Shaping a nanobody against an HTH crp-type domain protein

The starting design is a nanobody that rests all three of its binding loops, the CDRs, against an HTH crp-type domain-containing protein from Eubacteriales.

Target sequence: MLNIVSMKNISLTQKIEFTSKRTTREKLLAYLATEAKKSGSSHFCIPFNRQELADYLSVERSAMSAELSKLRDDGVLKFHKNQFDLL

Starting nanobody: QVQLVESGGGLVQVGGSLRLSCVVSGSIGIIIKEGWYRQAPGKRREMVADIISGTTLEYAGSVKGRFTISRDNAKKTSYLQMNNVKPEDTGVYYCRLLSSGPYWGQGTQVTVSS

A model of the two together, with the target as the first chain:
Amino acid sequence: MLNIVSMKNISLTQKIEFTSKRTTREKLLAYLATEAKKSGSSHFCIPFNRQELADYLSVERSAMSAELSKLRDDGVLKFHKNQFDLL
Amino acid sequence: QVQLVESGGGLVQVGGSLRLSCVVSGSIGIIIKEGWYRQAPGKRREMVADIISGTTLEYAGSVKGRFTISRDNAKKTSYLQMNNVKPEDTGVYYCRLLSSGPYWGQGTQVTVSS
């Protein structure tokens, strides 16, 4: 019993580790896509400030802010405070 | 690399119908939006129809009720069904995919004649 459960947990952990190699950019895009879906619009507000969002996504705040700026510069989104527009 | 190829453009009479297709090839990450934009000469490129996060449909007010966007996931193809076309629908139609960046097709001309 324990060996079978332990092997399943190790396998799931390894699978999670491989699939959890999402970049900060990918985590941001996945989150923002979910919020847009919930709002039914390309324009929406999120319930987090930048520190709270970074904590929620388990990313460094400075890295997240840099990625948000890159996404804006790449023409993917606009933002002001908690307001986002998917472009 | 991602490539988008539009087809189905051409000449259509006022009140007629036309179906545009956009085939997407290549490796695509998270899809934020996919849809259709158009540009008439001397005007800005404008959104016509979008699928937001794979579920929410958004239409420009000028085409709502006349145009329908849809997707065939197996063929990696999106469609714009244009019904009851008007002269103001004339322009170059671009399919667009928004993921890690914006991706555009080369465009297909739609010309509405009286």

Residues are numbered sequentially along each chain, not by an antibody scheme, and belong to the nanobody unless marked as the target's. CDR1 lays I30 and I32 against the helical surface around target L29, while I32 and K33 reach target L86 on a strand. CDR2 covers target A33 and K37 and the loop from target G40 to S42. CDR3 meets target R25, V76 and L87.

Every structure and outcome here comes from computation, and nothing has been measured. Each round makes substitutions in the template, the best design so far, which is replaced only when a variant is predicted to improve on it.

Round 1. S53 in CDR2 hydrogen-bonds to the backbone of target A33 and rests against target K37. What does S53Q do?

Result: The variant is expected to be a weaker binder. Q53 touches target A33 but loses the hydrogen bond and the contact with target K37. Glutamine may be too long here, and new hydrogen bonds from E58 to target S42 do not make up for it.

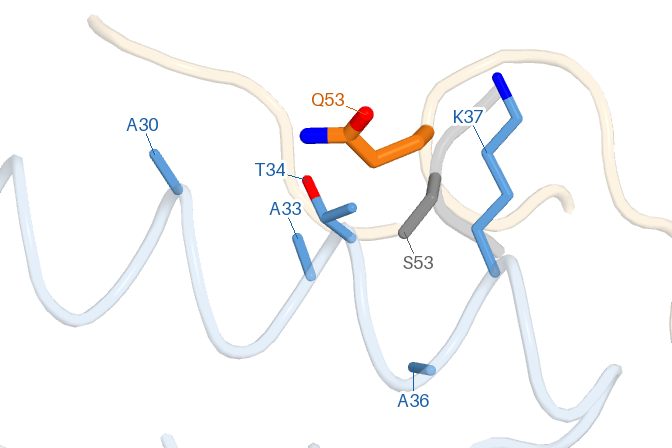
S53Q near target A33, A36 and K37, with the old side chain gray, the new one orange and target residues blue. Here and below, any dashes link polar atoms that lie close in one sampled model; the description keeps to bonds found in a majority of the models.

Round 2. I30 in CDR1 lies against target E26, L29 and A30, while S53 meets target A33 and K37. How do I30V and S53V fare together?

Result: This pair is expected to make a stronger binder, and it becomes the template. V30 keeps target L29 and A30 but leaves target E26, and V53 trades the hydrogen bond for packing against target A33, A36 and K37. Compact nonpolar side chains plausibly suit this alanine-rich surface, though neither substitution can be credited alone.

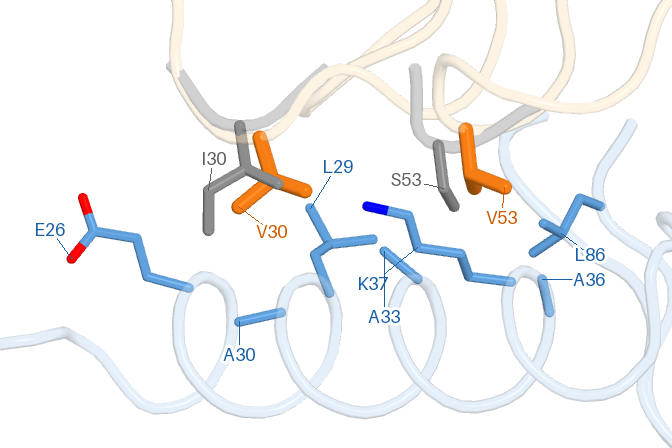
I30V and S53V beside target E26, L29, A30, A33, A36 and K37.

Round 3. I52 in CDR2 now touches target S42. Does I52L, which only moves a branch of the side chain, matter?

Result: A stronger binder is expected, so L52 is carried forward. It rests on target S41, while I32 gains target A33 and K33 exchanges packing on target L86 for a hydrogen bond to target S42. Leucine's shape may let the neighbouring CDR1 settle better.

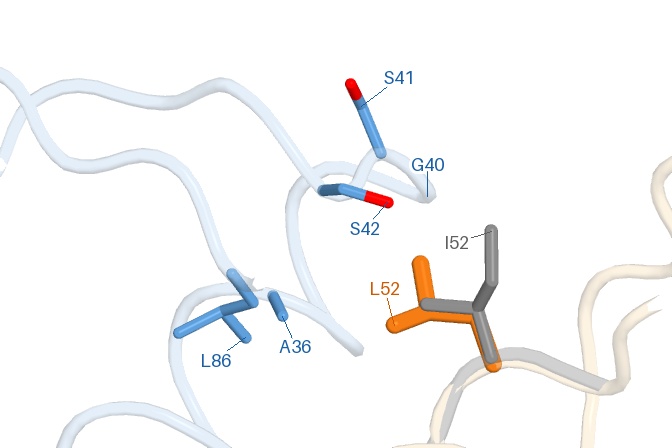
I52L beside target G40, S41 and S42.

Round 4. G29 in CDR1 has no lasting target contact, and S100 in CDR3 hydrogen-bonds to target R25 through both backbone and side chain. What follows from G29P with S100D?

Result: The design is expected to be a weaker binder. P29 finds no steady partner and D100 keeps only the backbone bond. V30 loses target A30 and I32 loses target A33, which suggests that the rigid proline unsettles CDR1 in this setting.

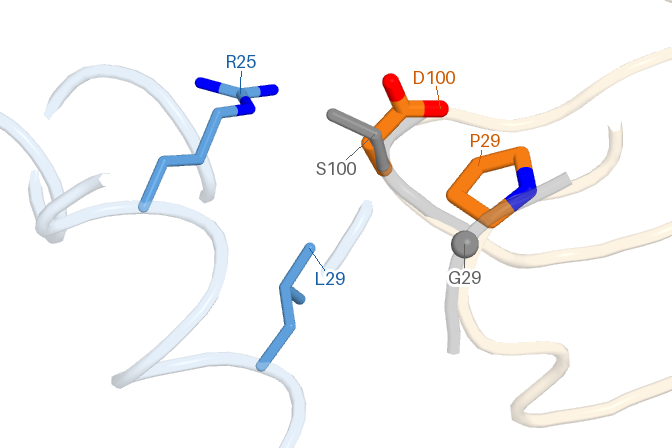
S100D and G29P with target R25 and L29.

Round 5. In CDR3, G101 grazes target V76, and P102 grazes target D74 and V76. What happens with G101V and P102R?

Result: They are expected to give a weaker binder. R102 packs against target G75 and V101 makes only glancing contacts. K33 and E58 gain contacts, but I32 leaves target A33 and S100 loses its side-chain bond to target R25. The glycine and proline may help set the loop's shape.

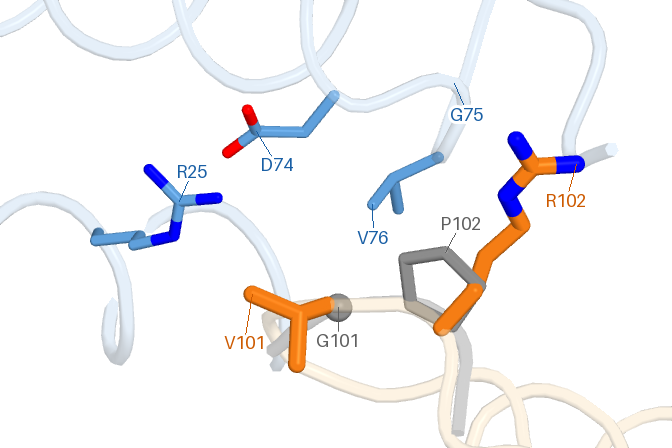
P102R and G101V near target R25, D74, G75 and V76.

Round 6. The template's S100 bonds to the positively charged target R25. What does S100D do by itself?

Result: Predicted binding is essentially unchanged, and the template stays. D100 holds only the backbone bond and forms no salt bridge, so the serine hydroxyl seems dispensable. This points to G29P, alone or in combination, as the trouble in round 4.

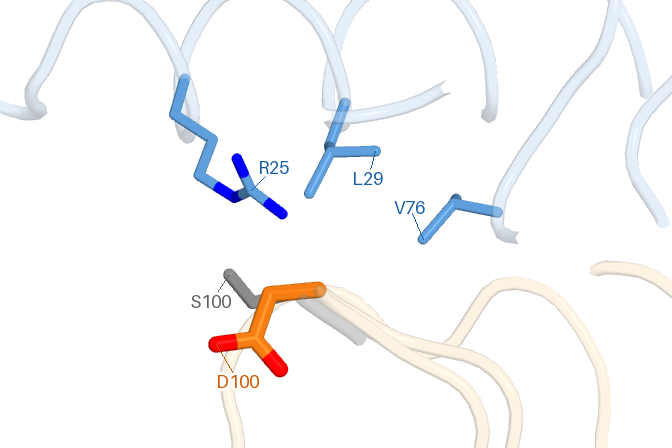
S100D near target R25, L29 and V76.

Round 7. V30 sits against target L29 and A30. How does the helix receive V30Y?

Result: The variant is expected to be a much weaker binder. Y30 leaves both partners for target A33, which I32 no longer reaches, and T55 loses target K37. The ring is probably too large for a place where the loop runs close to the helix.

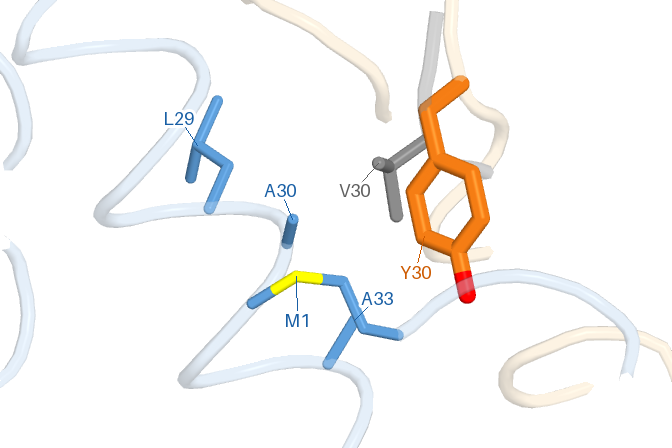
V30Y beside target L29, A30 and A33.

Round 8. I32 contacts target A33 and L86, whereas G29 and the CDR2 residue E58 have no steady partners. What comes of G29P, I32L and E58N?

Result: The trio is expected to yield a stronger binder, and all three enter the template. P29 now meets target E26, L32 keeps the same partners, and N58 makes no lasting contact. K33 packs against target L86 again, while S100 loses its side-chain bond. Given round 4, proline's value may depend on its neighbours, but the three effects cannot be separated.

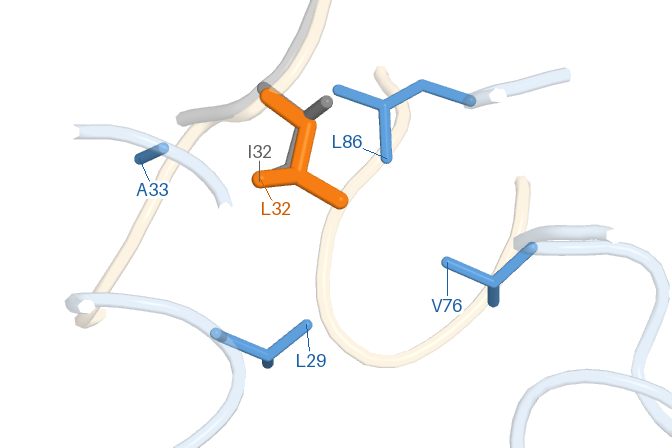
I32L among target L29, A33, V76 and L86.

Round 9. V53 nestles against target A33, A36 and K37, and S99 in CDR3 brushes target L29 and V76. What is the effect of V53L with S99T?

Result: A much weaker binder is expected. Both positions keep their partners and S100 regains its side-chain bond, but P29 and V30 lose their hold on the helix. Extra bulk at either site may lever CDR1 away.

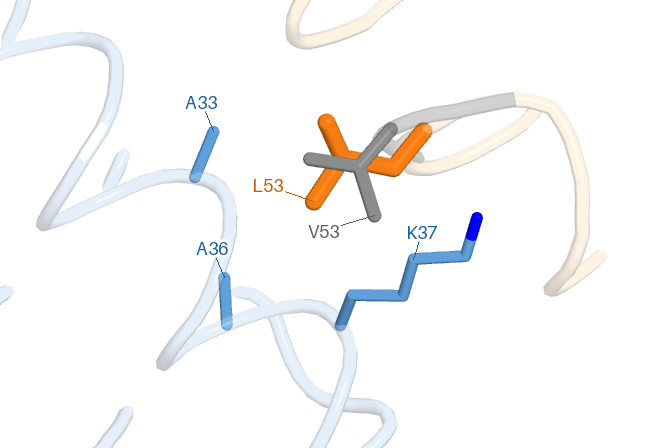
V53L against target A33, A36 and K37.

Round 10. K33 hydrogen-bonds to target S42 and the backbone of target L86, and lies against target L86 and L87. L98 in CDR3 contacts target V76, L86 and L87. How do K33W and L98F fare?

Result: This design is expected to be a much weaker binder. It cannot be placed reliably on the target, so its contacts are unknown. Tryptophan is unlikely to reproduce lysine's hydrogen bonds, and two aromatic residues may crowd one patch.

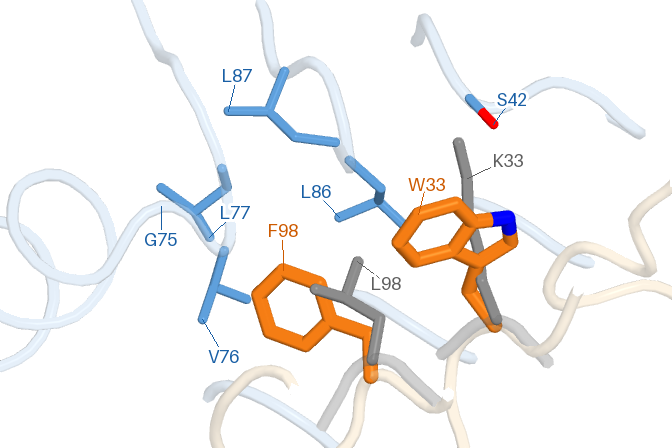
L98F and K33W laid onto the template's pose, near target S42, V76, L86 and L87.

Round 11. T56 in CDR2 skims target G40, R96 in CDR3 bonds to the backbone of target L87, and L98 rests on target V76, L86 and L87. What about T56V, R96K and L98Y?

Result: Again a much weaker binder is expected, with no dependable picture of the complex. The ring at 98 may not fit, or the shorter lysine may miss arginine's bond.

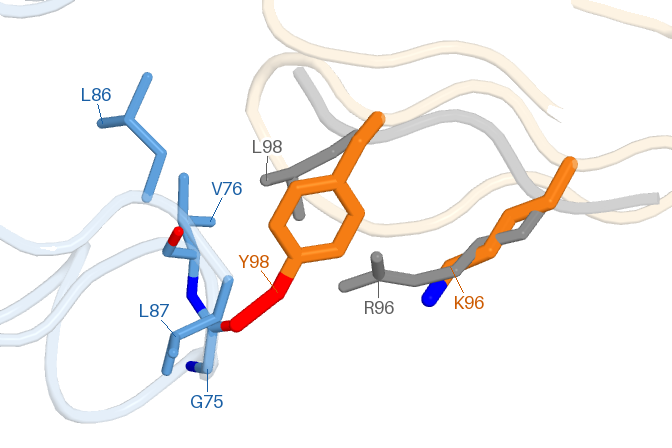
L98Y and R96K near target G75, V76, L86 and L87.

Round 12. T55 in CDR2 leans on target K37, and S99 lightly touches target L29 and V76. What do T55K and S99W bring?

Result: The pair is expected to produce a weaker binder. W99 packs against target L29, but K55 has no steady contact, and P29 and V30 come off the helix despite gains at target G40 and R25. Tryptophan may compete with CDR1 for space, and target K37 may repel the lysine.

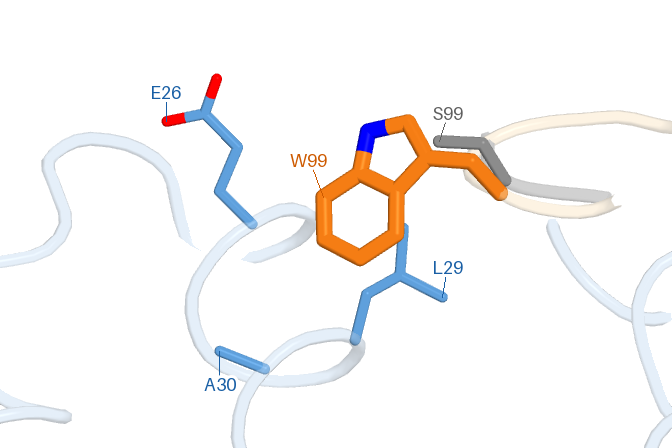
S99W beside target E26, L29 and A30.

Round 13. V30 touches target L29 and A30, L98 touches target V76, L86 and L87, and the S100 backbone bonds to target R25. Where do V30I, L98F and S100T lead?

Result: The variant is expected to be a much weaker binder, and its position on the target is uncertain. Since the starting design accommodates I30, suspicion falls more on the ring at 98, though it is not isolated.

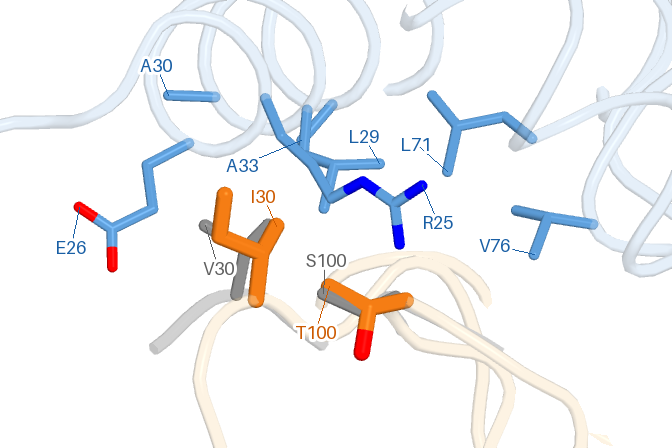
V30I and S100T laid onto the template's pose, near target R25, E26, L29 and A30.

Round 14. L98 lies on target V76, L86 and L87, S100 bonds to target R25, and G101 grazes target V76. What happens with L98F, S100Q and G101K?

Result: This too is expected to be a much weaker binder, with no trustworthy arrangement on the target. Every variant with an aromatic residue at 98 shares this fate, suggesting that the site has room for leucine but not a ring.

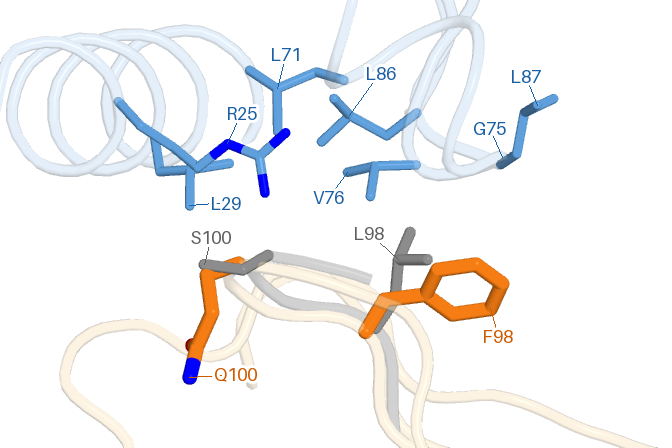
S100Q and L98F with target R25, V76, L86 and L87.

Round 15. L52 rests on target S41 and S42. How does L52Y do against this polar loop?

Result: It is expected to make a much weaker binder. Y52 touches the same serines, but K33 loses its hydrogen bonds to target S42 and L86, and P29 leaves target E26. The larger side chain probably disturbs the lysine's anchoring.

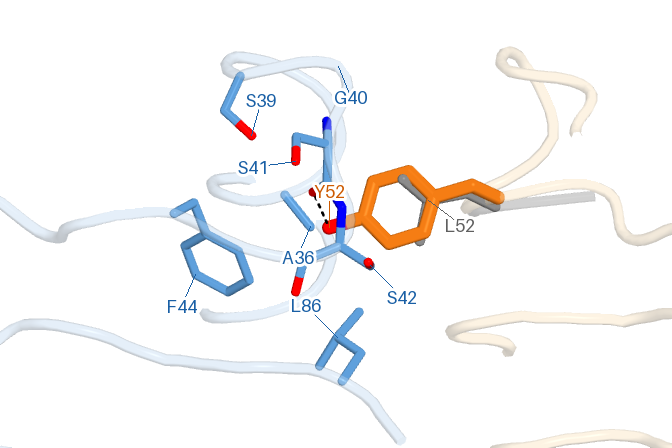
L52Y near target S41, S42, F44 and L86.

Round 16. K33 bonds to target S42 and L86, L98 covers target V76, L86 and L87, and S100 bonds to target R25. What do K33R, L98V and S100G do?

Result: A weaker binder is expected. R33 keeps only the bond to target S42 and V98 reaches only target V76, while G100 preserves the backbone bond. The lost grip on target L86 and L87 is the likely cost.

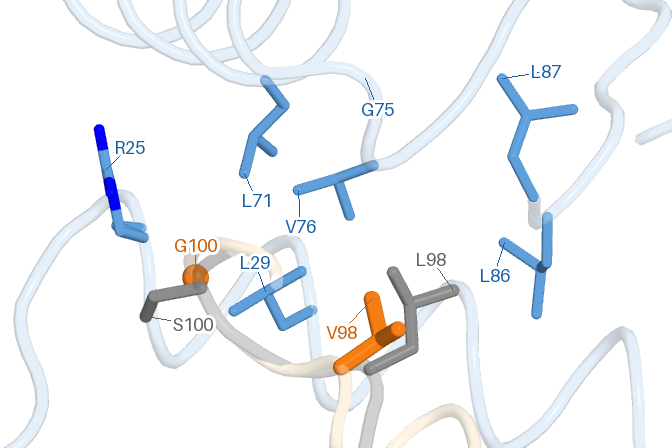
S100G and L98V with target R25, V76, L86 and L87.

Round 17. S99 brushes target L29 and V76, S100 bonds to target R25, and P102 skims target D74 and V76. How does CDR3 take S99G, S100D and P102V?

Result: The variant is expected to bind about as well as the template and is not kept. G99 makes only faint contacts, D100 retains the backbone bond, and V102 settles on target G75 and V76. That added packing brings no evident benefit.

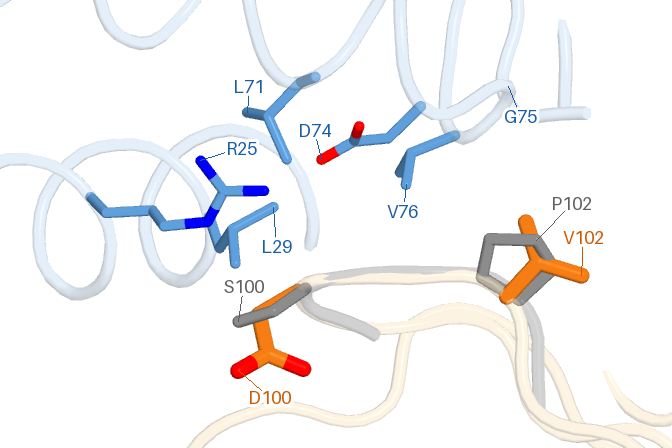
S100D and P102V near target R25, D74, G75 and V76.

Round 18. T55 lies against target K37, and the S100 backbone holds target R25. What comes of T55V with S100D?

Result: Little change in binding is expected, and the template stands. Both contacts persist, probably because valine resembles threonine in shape and the bond at 100 needs only the backbone.

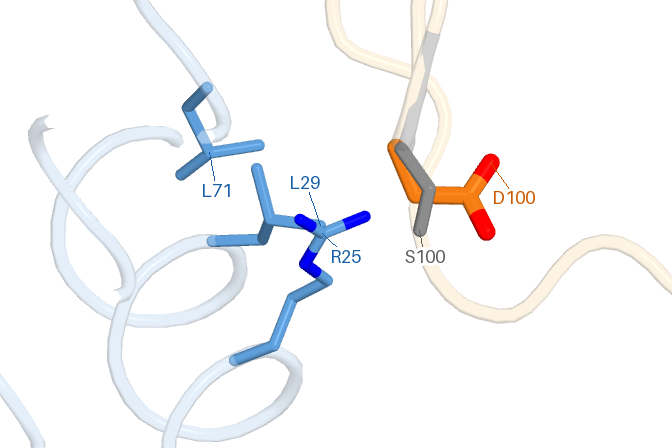
S100D beside target R25, L29 and L71.

Round 19. L32 spans target A33 on the helix and target L86 on the strand. What does the similarly sized L32N do?

Result: The design is expected to be a much weaker binder. N32 keeps only target L86, and P29, V30 and V53 each lose contact with part of the helix. A polar amide seems poorly suited to this nonpolar junction.

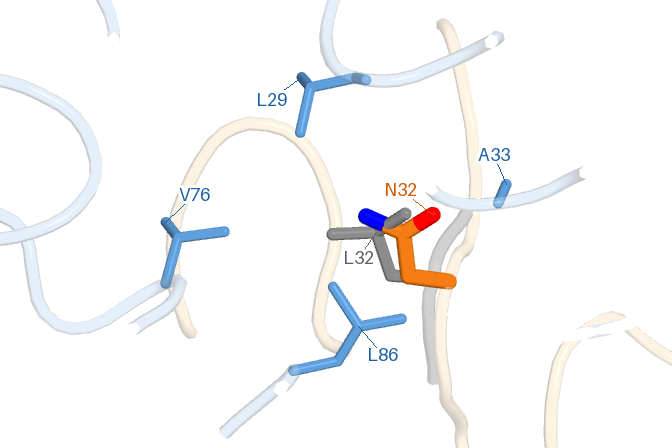
L32N among target L29, A33, V76 and L86.

The best design is the template from round 8, carrying G29P, I30V, I32L, I52L, S53V and E58N. Its interface is modelled with confidence, and it is expected to be a much stronger binder than the start.

Final nanobody: QVQLVESGGGLVQVGGSLRLSCVVSGSIPVILKEGWYRQAPGKRREMVADILVGTTLNYAGSVKGRFTISRDNAKKTSYLQMNNVKPEDTGVYYCRLLSSGPYWGQGTQVTVSS

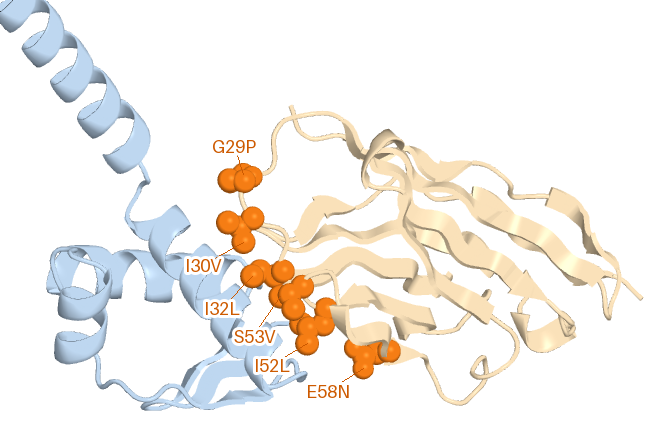
The final complex, with the target pale blue, the nanobody pale orange and side chains that differ from the start as orange spheres.

For this target, the predictions favor closely fitted aliphatic side chains: valines at 30 and 53 along the helix, and leucines at 32 between target A33 and L86, at 52 against target S41 and S42, and at 98 on target V76, L86 and L87. They also favor keeping K33 and R96, which hydrogen-bond to the backbone at the target's end. Position 100 holds target R25 through its backbone and accepts serine or aspartate, while 55 appears to accept threonine or valine. Proline at 29 seems to depend on context.

The predictions argue most directly against tyrosine at 30 or 52 and polar asparagine at 32. Combined substitutions also warn against a ring at 98, replacing K33, and added bulk at 53 or 99. A larger side chain here often keeps or gains a contact of its own while costing its neighbours theirs.